# Mutating a nanobody against a Gordonia phosphodiesterase

Target, a phosphodiesterase from Gordonia (possibly one domain of it): MPATSTSSLVEKTFATVAGLRHGRAVHRHGLVCAGDATIEAEQLPLASGPTVVRISKGLGTPAGLPDLVGVALRLPTGDTDAVGEPRHWDLLLSGPVRRIGVVDVPTPTATWNDLEVSTISPFAWNGEHWTVSARLLAPHVLGGLDLASLADALQAGGGLSLEARQTDHRTPLGFVDLTRVGVDPDVAFDPVDTMPSGVEQVPAWLGSLRRNAYRGSRRGRPAPPTSRSA

Starting nanobody (VHH): QVQLVETGGGSVQAGDSLTLSCAASERISSIPGMGWYRQVPGKEREPVAALNLRRGKTNYADSVEGRFTISRDNAKNTMYLRMSSLKPEDTAVYYCAAFGRRGGGRWQIYWGQGTQVTVSS

The site spans target strand residues L137, G159–S161, G174, F175 and D177, loop residues A138–H140, L142, G157 and G158, and helix residues D152, Q155 and A156. Numbering is sequential along each chain and follows no antibody scheme. Target residues are labelled as such; all others belong to the binder.

At the start, F99 and W107 in CDR3 cover the surface around target L137 and G157, while R101 and R106 form salt bridges with target D177 and E40. CDR1 and CDR2 meet the helix, and framework Y37 and P47 rest against target H140 and L142. All structures and binding changes here are computed predictions, not measurements.

## CDR1 and its neighbouring loops

Scored M34A with R101H. Verdict: a large predicted loss. M34 in CDR1 has no steady target contact, whereas R101 pairs with target D177. Histidine is shorter and mostly uncharged, so it probably cannot keep that bridge, and alanine at 34 may loosen the nanobody's core. The mutant has no reliable pose, and neither mutation can be singled out.

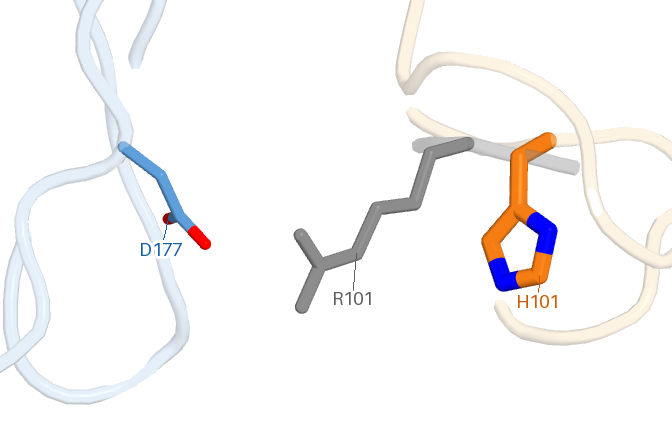
R101H near target D177, overlaid on the working design's pose, with the old side chain gray, the new one orange and target residues blue. Each close-up shows one of several predicted models, with close polar atoms joined by dashes; the discussion ignores those that don't recur across predictions.

Re: G33N on this binder — predicted to bind the target far more loosely. G33 in CDR1 only grazes target P139, and with asparagine there the complex no longer settles into a dependable arrangement. A polar amide may fit poorly beside the proline ring.

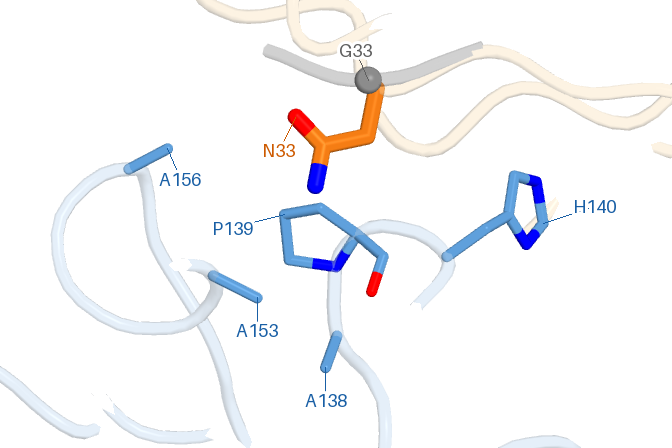
G33N overlaid on the working design's pose, near target P139, H140 and A156.

If A50W and R101Y are made, the binder is expected to bind much worse. A50 in CDR2 lies against target L142, where tryptophan needs much more room, and tyrosine at 101 removes the charge facing target D177. Either could be responsible, and no trustworthy pose emerges to show new contacts. The starting sequence remains the working design.

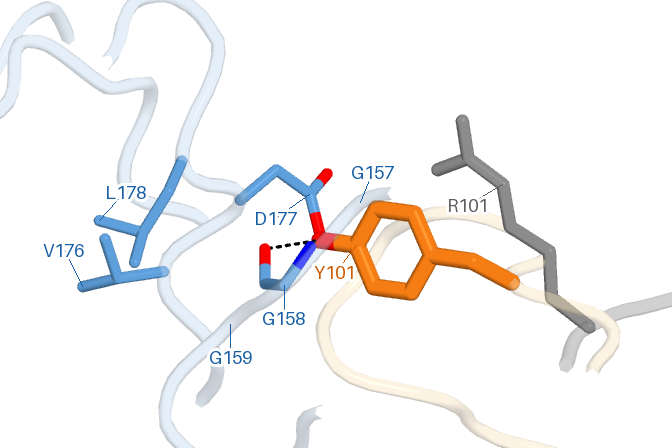
R101Y beside target G157–G159 and D177.

Quick pass on G33A with R102P: seems to help predicted binding. A33 sets its methyl group against target P139, which glycine hardly reaches. CDR3 position 102 has no steady contact either way, though proline may stiffen the loop, so both mutations could contribute. The gain comes despite A50 and N59 losing their packing against target L142. Both mutations enter the working design.

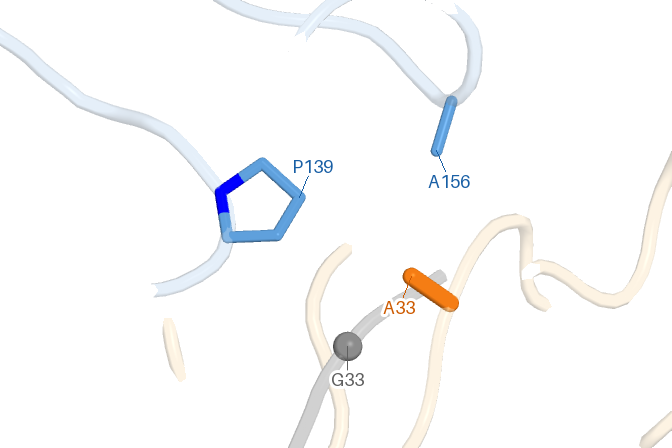
G33A beside target P139 and A156.

## CDR2 at the helix

Scored N52F with R55Y. Verdict: neutral in the prediction. N52 skims target D152, Q155 and A156, while F52 presses against target P139, A153 and A156. Position 55 goes from brushing target Q155 to having no steady partner. The contacts do not explain why the added packing brings no net benefit. Neither mutation is kept.

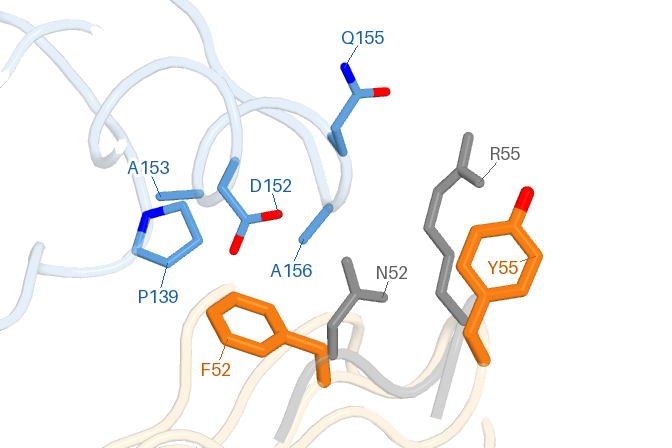
N52F and R55Y near target P139, D152, A153, Q155 and A156.

## CDR3 along the loop and strands

Re: I109M — modelled to bind the target more tightly. I109 in CDR3 only just reaches target A138 and H140, whereas M109 lies against that histidine. The longer, unbranched side chain probably reaches the ring more easily. With nothing else changed, the gain belongs to this mutation, and it is carried forward.

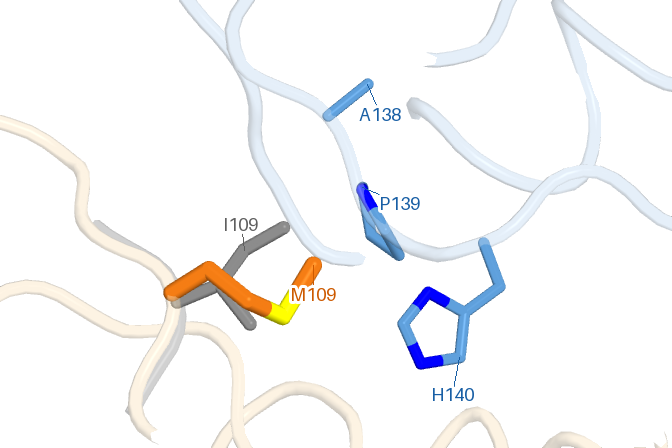
I109M beside target A138, P139 and H140.

If R55T, G100S and R106Q are made, the binder is predicted to bind better. R106 gives up its salt bridge to target E40, but Q106 keeps the contact with target F175, adds packing against target L137 and S161, and hydrogen-bonds to that serine. A neutral amide appears to suit this partly polar strand surface.

R55, which by now pairs with target D152, becomes a threonine without steady contact, and position 100 has none before or after. Q106 is a plausible source of the gain, but it is not tested alone. All three join the working design.

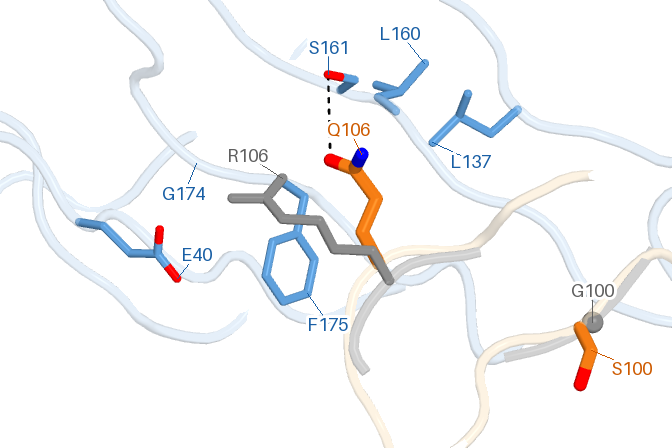
R106Q and G100S with target E40, L137, S161 and F175.

## Around target P139, H140 and L142

Quick pass on A33Y: seems to hurt predicted binding. Tyrosine keeps alanine's contact with target P139, reaches target A156 and hydrogen-bonds to the backbone of target H140. These contacts do not account for the loss; fitting the ring may impose strain that outweighs them. A33 stays.

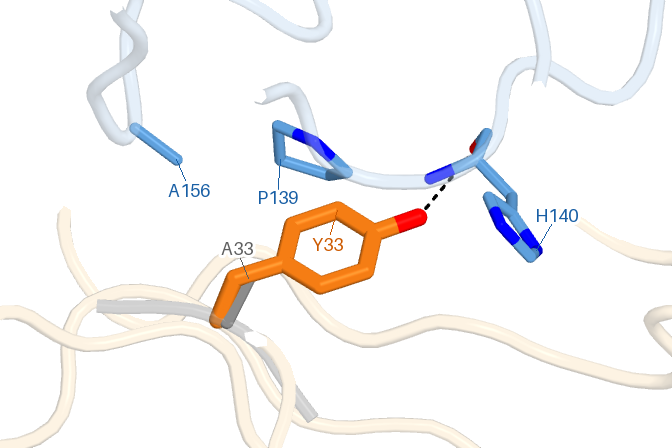
A33Y among target P139, H140 and A156.

Scored A33Q, A50W and G105A. Verdict: a large computed loss. Q33 retains target P139 and adds target A156, plus a hydrogen bond to the backbone of target A153. W50 leans on target L142, which A50 only grazes, and CDR3 position 105 stays at the fringe of target F175.

Meanwhile, Y37 loses its hydrogen bond and packing with target H140, and P47 shifts from target L142 to that histidine. Added bulk at 33 or 50 may be levering the framework out of place. The mutant is dropped.

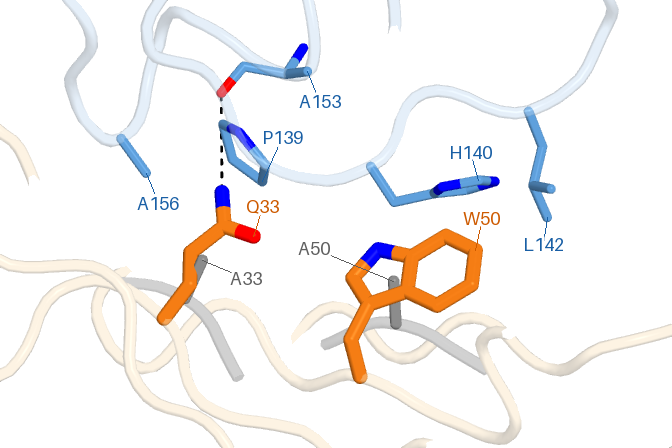
A33Q and A50W with target P139, H140, L142, A153 and A156.

Re: A33G, Q106L and M109V — predicted to bind far more loosely. The nanobody adopts a different pose, with L106 against target T107, and G33 and V109 faintly touching target L65 and L59. Their former contacts with target P139, H140 and the strands around S161 are gone. Weakening these supports together probably costs the binder its placement. The working design stands.

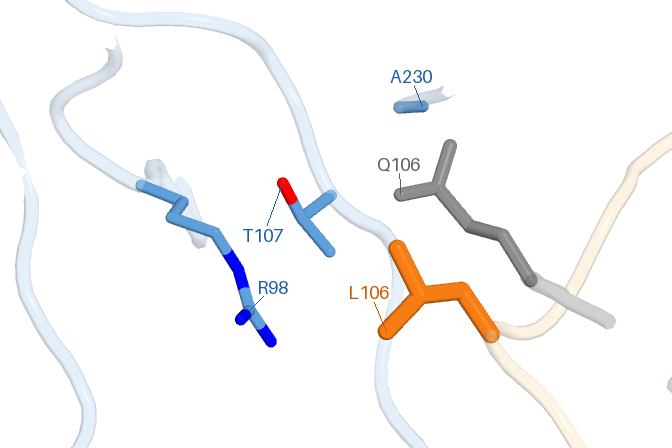
Q106L near target R98, T107 and A230, with the working design overlaid on the mutant's pose.

If N52D and N59L are made, the binder is expected to bind worse. In the working design, these CDR2 asparagines now sit against target A156 and L142, respectively, and both contacts fade in the mutant. Aspartate may be repelled by nearby target D152, and leucine, although hydrophobic, gains no grip on target L142. Their effects cannot be separated, and neither is kept.

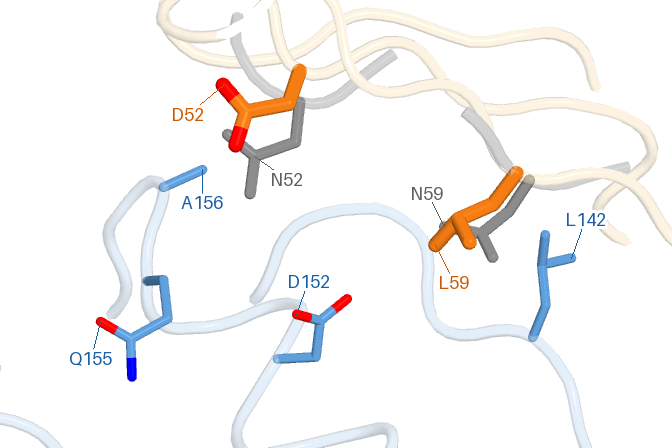
N52D and N59L with target L142, D152, Q155 and A156.

## The CDR3 face, from target H140 to D177

Quick pass on F99L with R101I: seems to hurt predicted binding badly. F99 spreads across target L137, A138, P139, G157 and G158, while R101 both rests on and pairs with target D177. The mutant yields no credible pose. Leucine lacks the broad ring and isoleucine lacks the charge, so either may matter. Both are discarded.

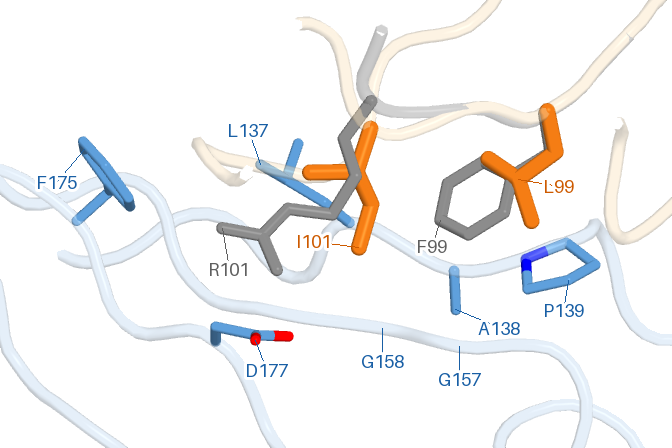
F99L and R101I overlaid on the working design's pose, near target L137, P139, G157 and D177.

Scored A33L with M109S. Verdict: a large modelled loss, with no reliable pose. Leucine may crowd target P139 where alanine fits, and serine is probably too short to replace methionine against target H140. The working design is unchanged.

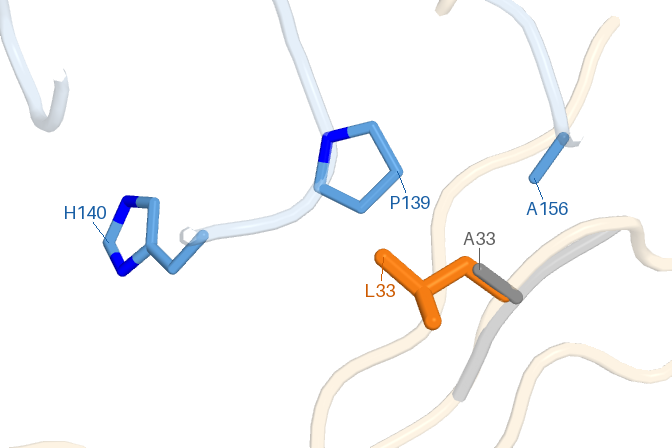
A33L overlaid on the working design's pose, near target P139, H140 and A156.

Re: G105R, Q106I and M109T — predicted to bind about as well as the working design. R105 forms a salt bridge with target E40 and lies on target F175, which glycine only skims. I106 keeps target L137 and F175 but loses target S161. T109 leaves target H140 and merely brushes target A138, while W111 picks up the histidine. R101 also loses its packing against target D177. Gains and losses appear to cancel, and the mutant is not adopted.

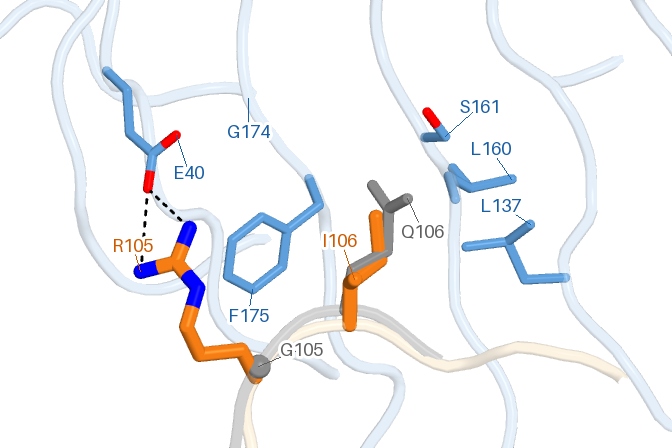
Q106I and G105R with target E40, L137, S161 and F175.

If N52G and F99I are made, the binder is predicted to bind much worse. The pose changes, and G52 trades side-chain packing against target A156 for a backbone-to-backbone hydrogen bond with it. I99 contacts target L137 and F175, leaving the loop residues that phenylalanine covers. This again suggests that the ring helps seat the binder, although position 99 is never changed alone. Neither mutation is retained.

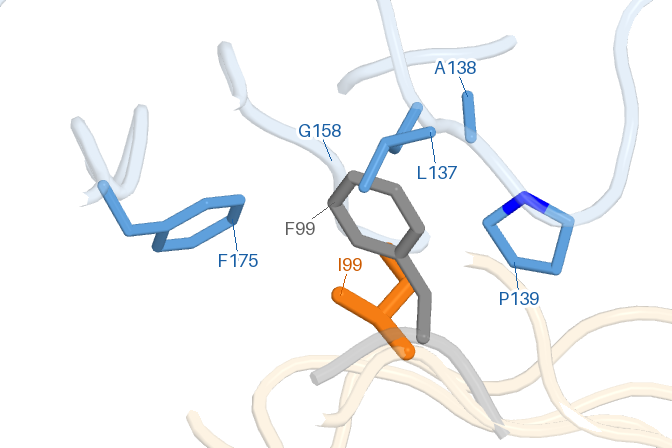
F99I near target L137, P139 and F175, with the working design overlaid on the mutant's pose.

## The whole interface

The best design carries G33A, R55T, G100S, R102P, R106Q and I109M. It is predicted to bind far better than the start, and its interface is modelled with confidence.

Final nanobody: QVQLVETGGGSVQAGDSLTLSCAASERISSIPAMGWYRQVPGKEREPVAALNLRTGKTNYADSVEGRFTISRDNAKNTMYLRMSSLKPEDTAVYYCAAFSRPGGGQWQMYWGQGTQVTVSS

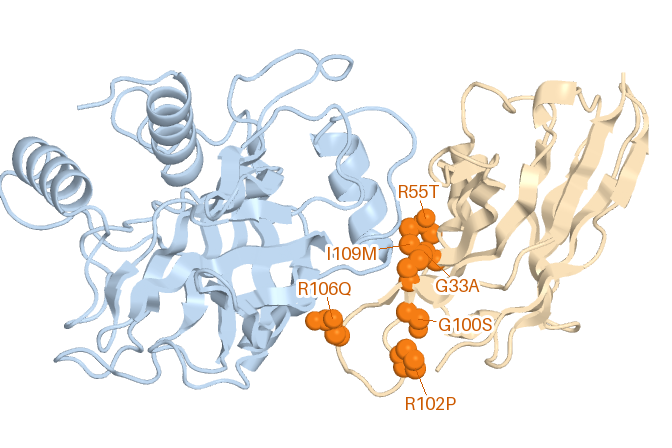
The final complex, with the target pale blue, the binder pale orange and side chains that differ from the start as orange spheres.

The predictions favor an aromatic centre, with F99 and W107 over target L137, G157 and G158, and a positive R101 facing target D177. W107, never mutated here, also hydrogen-bonds to target D177 and the backbone of target G158. Every mutant that replaces F99 or R101 fares far worse, though each carries a second mutation.

Around that centre, they favor a small alanine at 33 against target P139, a flexible methionine at 109 against target H140, and glutamine at 106 reaching target S161. The last two have some latitude, since R105, I106 and T109 together do about as well. N52 and N59 are best left as neutral amides, while P32 and K57 meet the helix and Y37 and P47 hold target H140 and L142.

The changes to avoid are side chains larger than alanine at 33, mutants with tryptophan at 50, and combinations that strip several supports at once. Extra contacts alone do not ensure better predicted binding, especially when they displace existing ones.